Changing a minibinder against an archaeal citrate lyase acyl carrier protein

A protein surface that mixes oily and charged side chains poses two problems at once: a binder must shield the oily groups from water, yet give any polar group it buries a new partner. Here the surface belongs to an archaeal citrate lyase acyl carrier protein, and the binder is a 73-residue minibinder. All structures and binding outcomes below are computed, and none comes from an assay.

Target sequence: MPDEKLVKEGVAGTDKKMDLIVTIFPGKGGIEVEVEGKDVEFFGEDIKRVTAETLKEMGIENAKVKIVERSPLDFTIRARVRAAALRAMGVEE

Starting binder: MKRRRSDAAEVIEILNEAADDADEESGIPDFFTLAEVDSIDTSKFSEKDLKLFKKAKKKYTKAYKKAIKKLKQ

Predicted structure:
């Protein structure tokens, strides 16, 4: 079964420099993160790690995540992932 | 070479922008928790940058608390 915490698509972030666009969907079989962007060859694995850590801290163990990155800092990644996850959990406000 | 951690100017710009975004809209489009902001490594910031960071952090904290209160209504 997918993680029942996630009930819909959640989106957060911008395409500005030092930022990222995070889209989170309900998923199954763990946390699956797909990252694209100009610097993904250098930063992609770190972005995936911080994303997974953030979701696990929220108690989310199954999610499908798509990220378009522009060299985000770690705390920016955490904030965008958390916001997108909250929206995917149905926390509209 | 490892990923660049935090450039003071970039951190300060991001916090100020996030505070302006929260203040400008009725909700919080982007969440930095107060704990996450408190955990930002400033050990390499100059005295000037540390002052700017503290100002940005104070501004963001006010905007964050206002927006959270609004979401509870």
């Amino acid at each position: 079964m997918p993680d029942e915490k996630l009930v819909k698509e959640g989106v957060a972030g911008t395409d500005k420099k030092m930022d990222l666009i995070v889209t989170i969907f309900p998923g199954k079989g763990g946390i699956e993160v797909e990252v694209e962007g100009k610097d993904v060859e250098f930063f992609g694995e770190d972005i995936k790690r911080v994303t997974a850590e953030t979701l696990k801290e929220m108690g989310i163990e199954n999610a499908k995540v798509k990220i378009v990155e522009r060299s985000p800092l770690d705390f920016t990644i955490r904030a965008r992932v958390r916001a997108a996850a909250l929206r995917a959990m149905g926390v509209e406000e | 070479m490892k990923r660049r951690r935090s450039d003071a100017a970039e951190v300060i710009e991001i916090l100020n922008e996030a505070a302006d975004d929260a203040d400008e809209e009725s909700g919080i489009p982007d969440f930095f928790t107060l704990a996450e902001v408190d955990s930002i490594d400033t050990s390499k910031f100059s005295e000037k940058d540390l002052k700017l960071f503290k100002k940005a952090k104070k501004k963001y904290t006010k905007a964050y608390k206002k927006a959270i209160k609004k979401l509870k209504q």

The first candidate makes the binder changes V11W/P29M/D30Y, in helix 1 and the following loop. The starting design has no reliable position on the target, so the old residues have no contacts to describe. The predicted effect is unfavorable for binding. The bulkier side chains still yield no settled pose, and the starting design stays.

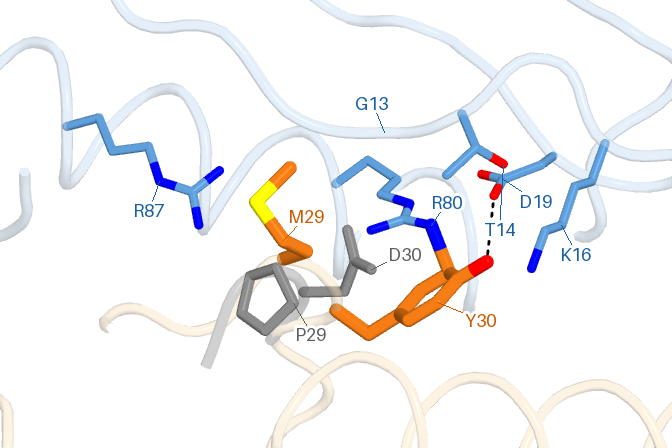
Binder changes D30Y and P29M with target K16, D19, R80 and R87; old side chains are gray, new ones orange and target residues blue. The close-ups each come from a single predicted structure, whose polar contacts are dashed; some don't hold up in repeat predictions, and the text doesn't count them.

Next, S6A/T33V/E36R removes two loop hydroxyls and reverses a charge in helix 2, all at positions without known partners. It is expected to weaken the complex. The binder's placement remains uncertain, so contacts offer no explanation.

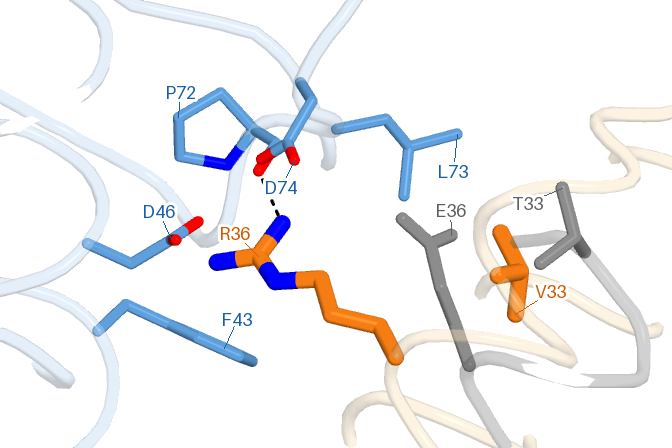
E36R and T33V with target F43, D46, L73 and D74, the old binder laid onto the new pose.

P29R replaces a loop proline, likewise without a known partner. It leaves a much stronger predicted binder and becomes the best design so far. A definite pose appears, although R29 only grazes target T14 and R87. Removing proline may let the loop fit, but P29M also removed it, alongside other changes, without benefit.

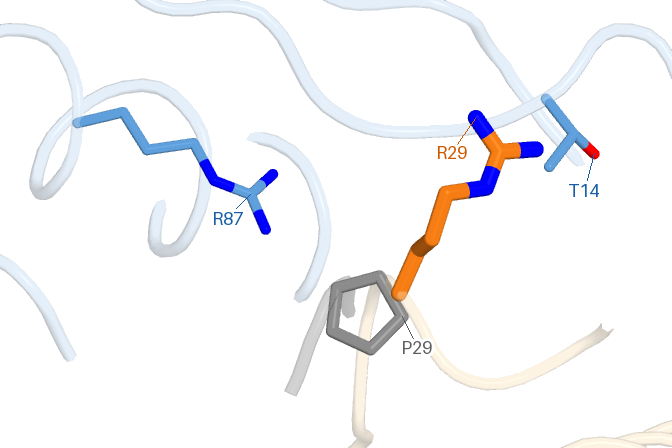
P29R with target T14 and R87.

On that background comes I14F/D30L/F31W. Binder I14, in helix 1, rests on target M18 and F75. In the loop, D30 lies against target A12 and R80, hydrogen-bonds to the G13 backbone and forms a salt bridge with R87, while binder F31 makes a backbone hydrogen bond with target R82. The computed effect is strongly unfavorable, and the pose becomes uncertain. Leucine cannot supply aspartate's polar bonds, though any of the changes could be responsible.

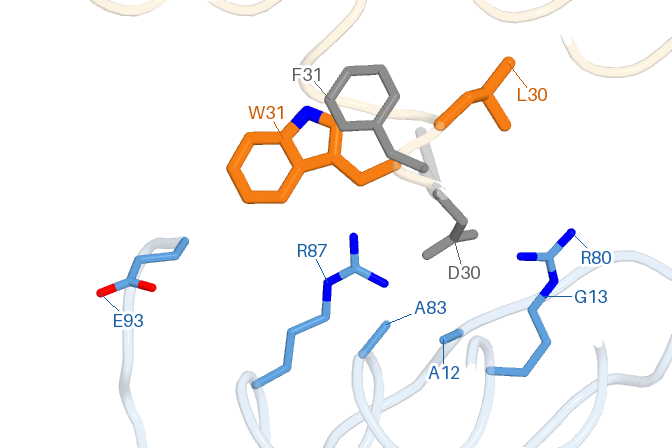
D30L and F31W laid onto the earlier pose, with target A12, G13, R80 and R87.

I14Q puts an amide where isoleucine touches target M18 and F75. This is expected to weaken the complex. Q14 hydrogen-bonds to target T76, but the old packing goes, and binder R4 leaves target L73. Here the new bond apparently does not repay the lost nonpolar contact.

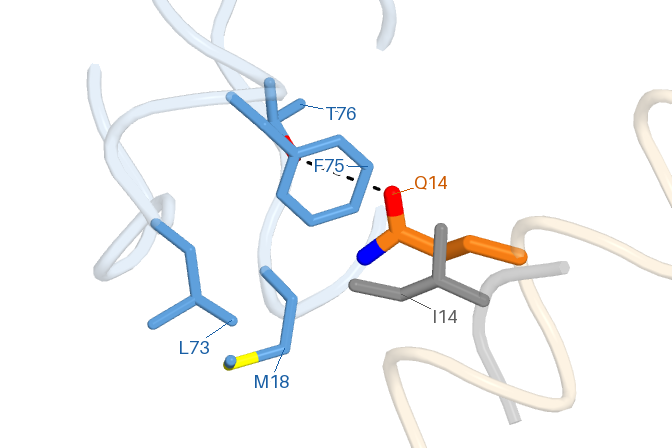
I14Q with target M18, L73, F75 and T76.

F32P changes the loop residue covering target F75, T76 and A79. The modelled result is a weaker binder. Proline keeps target F75 and A79 but misses T76, probably because it is smaller. Elsewhere, binder V11 gains target F75 and binder R4 loses target L73.

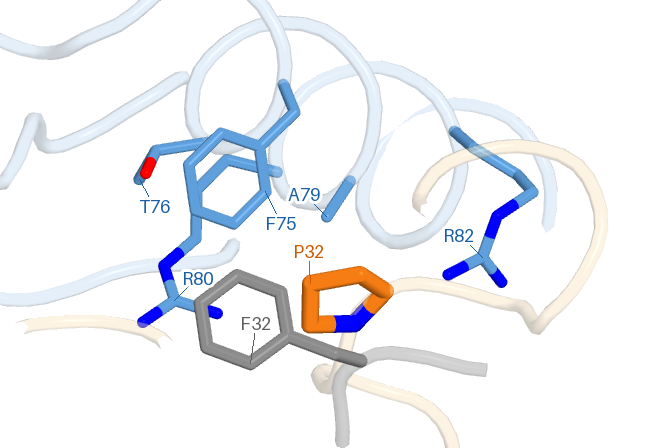
F32P with target F75, T76 and A79.

K2L/R4T/D30F removes three charges. Near the binder's N terminus, K2 brushes target F42 and F43, and R4 lies on target F43 and L73; binder D30 pairs with target R87. The predicted effect is very unfavorable, with no dependable pose. Losing the aspartate is again a plausible cause, but it cannot be separated from the other changes.

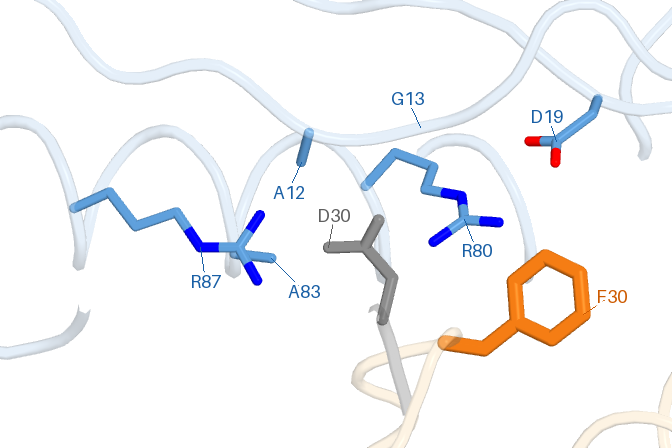
D30F with target A12, G13, R80 and R87.

I14E/D30E/I68M alters the isoleucine on target M18 and F75, the aspartate bonded to target G13 and R87, and a helix 3 residue with no lasting contact. It is expected to weaken the complex greatly, and no clear pose survives. Glutamate preserves the charge at binder position 30 but may be too long, while at 14 it may bury a charge against oily groups.

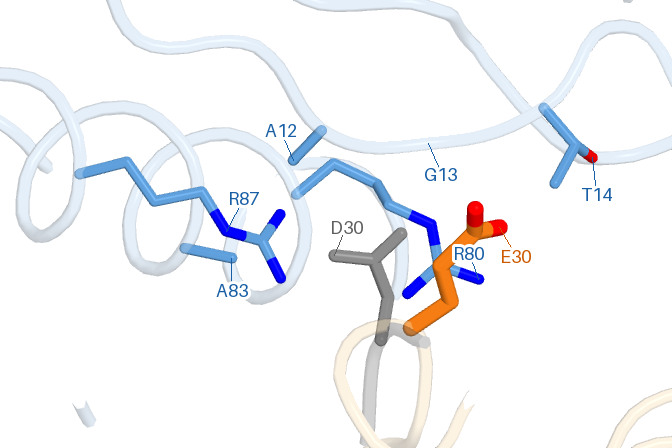
D30E laid onto the earlier pose, with target G13, R80 and R87.

A18L enlarges a helix 1 alanine that makes no consistent contact with the target. It leaves a far weaker predicted binder, without a reliable placement. The contacts do not explain why.

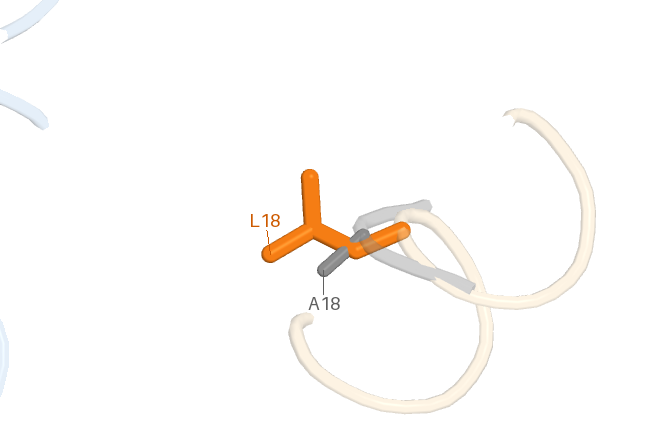
A18L, with no target residue close enough to draw.

F32I swaps the ring on target F75, T76 and A79 for a branched side chain. Its computed effect is strongly unfavorable, and the pose is no longer defined. Since proline cost less here, shape or backbone preference seems to matter more than oiliness alone.

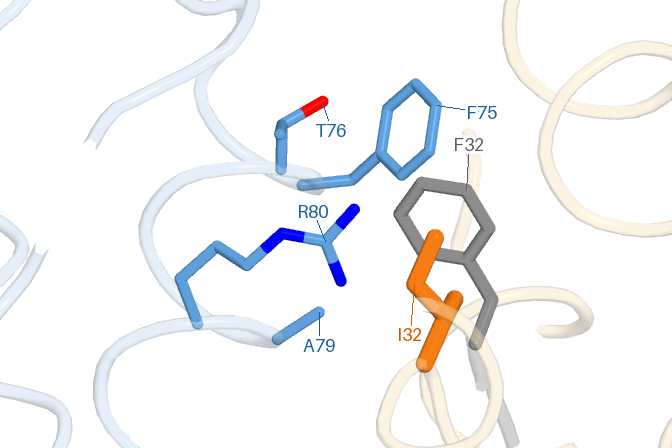
F32I with target F75, T76, A79 and R80.

F31N changes a loop residue whose only contact is a backbone hydrogen bond with target R82. It is expected to strengthen the complex, and joins P29R in the best design so far. The backbone bond persists, binder S39 gains a hydrogen bond to target R78, and binder R4 loses target L73. A small polar residue may suit a position where the ring had no target surface to cover.

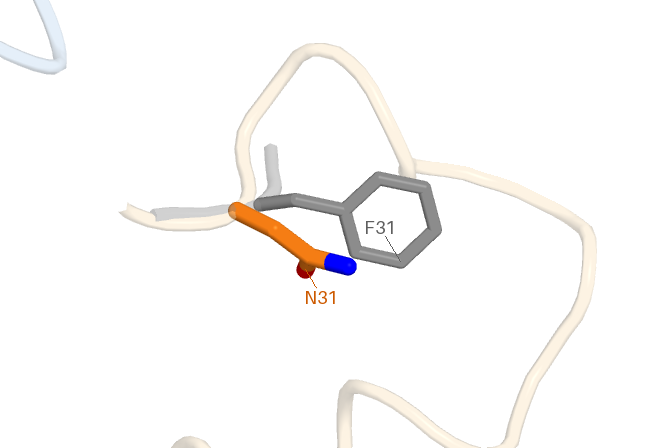
F31N, with no target residue near enough to show.

E10R/V37I/K65N changes one residue in each helix. E10 touches target M18, while the other two have no steady partner. The modelled result is a weaker binder. R10 still touches target M18, I37 reaches target F75, and binder M1 meets target F42. Reversing a charge near the target's lysines may outweigh this added packing, though no change is tested alone.

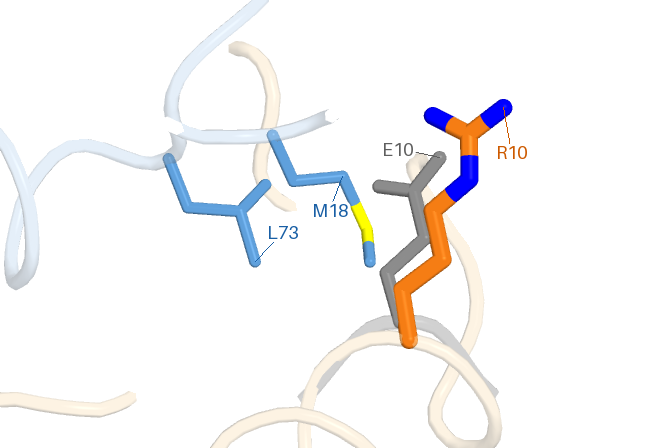
E10R with target M18 and L73.

E36K reverses the helix 2 glutamate that lies against target R78 and A79 and forms a salt bridge with R82. The predicted effect is very unfavorable, and the binder loses its defined position. Lysine probably turns attraction to these arginines into repulsion.

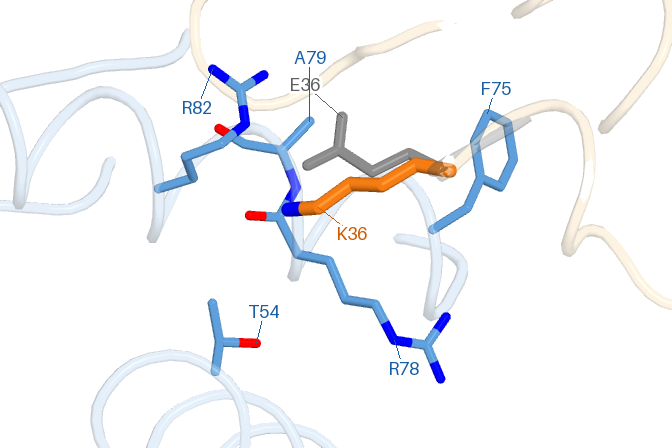
E36K laid onto the earlier pose, with target R78, A79 and R82.

I14Q/A18L/F32P combines three changes already tried singly. In the best design so far, I14 touches target F75, A18 has no steady partner, and F32 covers target F75, T76 and A79. The combination is expected to strengthen the complex and is carried forward. Q14 packs against target M18 and F75 and hydrogen-bonds to T76 and the M18 backbone. L18 skims target F75, and P32 sits on target F75 and A79. Binder E10, L15 and D30 gain contacts with target L73, F75 and A83, respectively, while binder T33 and S39 lose target R82 and R78.

Each change was unfavorable alone, so they may work by reshaping the fit around target F75 together. However, the single changes were tried before F31N, which may also contribute.

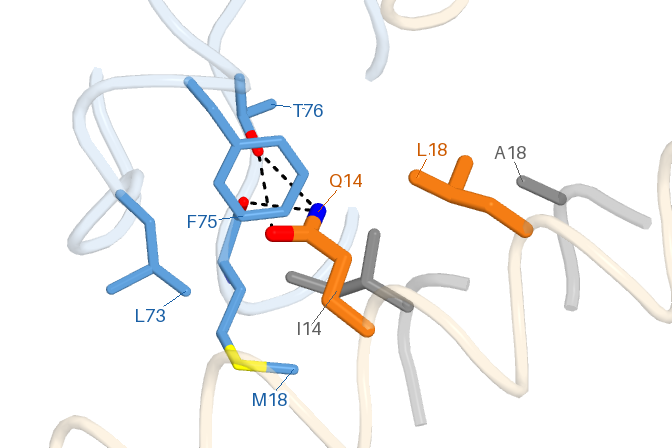
I14Q and A18L with target M18, L73, F75 and T76.

In E17L/G27R/V37I, the old helix 1 glutamate only brushes target M18, and loop G27 and helix 2 V37 lack steady contacts. This leaves a stronger predicted binder, and all three changes are kept. The pose shifts: L17 lies on target K17 and M18, I37 meets target F75, and R27 finds no regular partner. Binder Q14 adds a hydrogen bond to the target L73 backbone, and binder D21 pairs with target K16. Binder R29 and N31 give up backbone bonds with target R82, and binder E36 leaves target R78. Wider nonpolar coverage is a likely reason, although V37I also appeared in an unfavorable candidate.

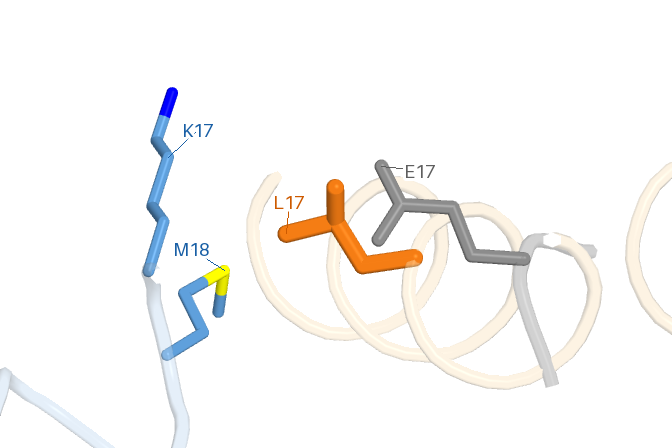
E17L with target K17 and M18.

N31G/P32I/E36D alters the residues that hydrogen-bond to target R80, cover target F75 and A79, and pair with target R82, respectively. The computed effect is strongly unfavorable. Yet G31 makes a backbone bond with target R82, I32 touches target F75, A79 and R80, and D36 keeps the salt bridge. Binder D30 even regains target A12 and G13. The cost may lie in a floppier loop, in binder R29 approaching the like-charged target R87, or in binder Q14 losing its bond to target L73 and its packing against T76.

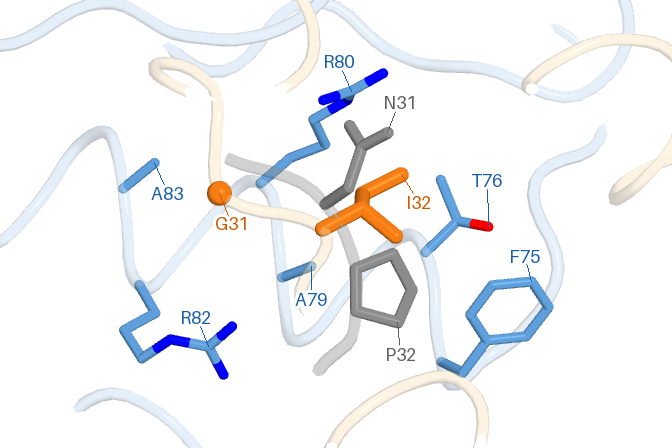
P32I and N31G with target F75, A79, R80 and R82.

Q14V/L17Y/R27W replaces the glutamine bonded to target M18, L73 and T76, the leucine on target K17 and M18, and an arginine with no steady contact. It is expected to weaken the complex greatly. V14 still touches target M18, L73 and F75 but makes no hydrogen bonds, and Y17 lies on target K16 instead. Binder N31 loses target R80, binder E10 moves from target L73 to M18, and binder R3 gains target F43. Losing the glutamine's bonds is a likely cause, though not an isolated one.

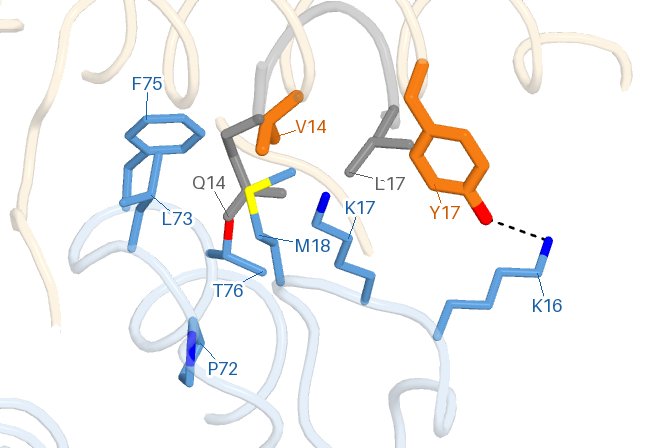
Q14V and L17Y with target K16, M18, L73, F75 and T76.

The best design overall carries I14Q/E17L/A18L/G27R/P29R/F31N/F32P/V37I. It has a confidently modelled interface and is predicted to bind far better than the start.

Final binder: MKRRRSDAAEVIEQLNLLADDADEESRIRDNPTLAEIDSIDTSKFSEKDLKLFKKAKKKYTKAYKKAIKKLKQ

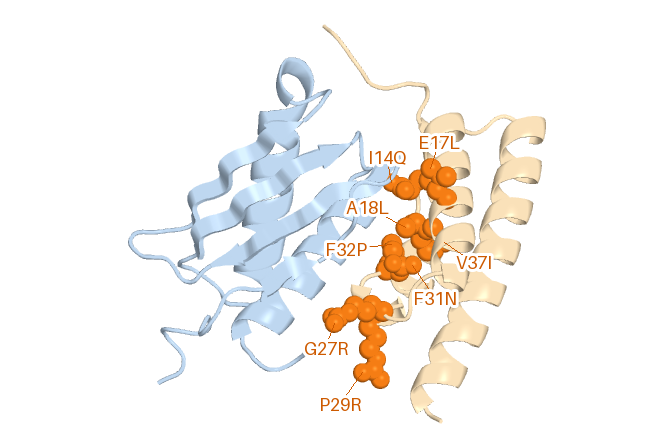
The whole final complex, with the target pale blue, the binder pale orange and side chains that differ from the start as orange spheres.

The predictions favor a binder that surrounds target F75 with nonpolar side chains, here L15, P32, I37 and I40. Binder E10 and V11 extend that cover to target L73, and binder L17 extends it to target M18. Within this patch, glutamine at binder position 14 both packs and hydrogen-bonds, but like L18 and P32 it is favored only in combination.

Around the patch, the predictions favor acids facing the target's basic residues: binder D30 with target R87, E36 with target R82, E13 with target K17, and D21 and E24 with target K16. At binder position 31 they prefer asparagine to phenylalanine, and at 29 arginine to proline. They argue against lysine at 36 and isoleucine at 32. They also counsel against replacing D30, since every candidate that does so fares worse, though always with other changes present.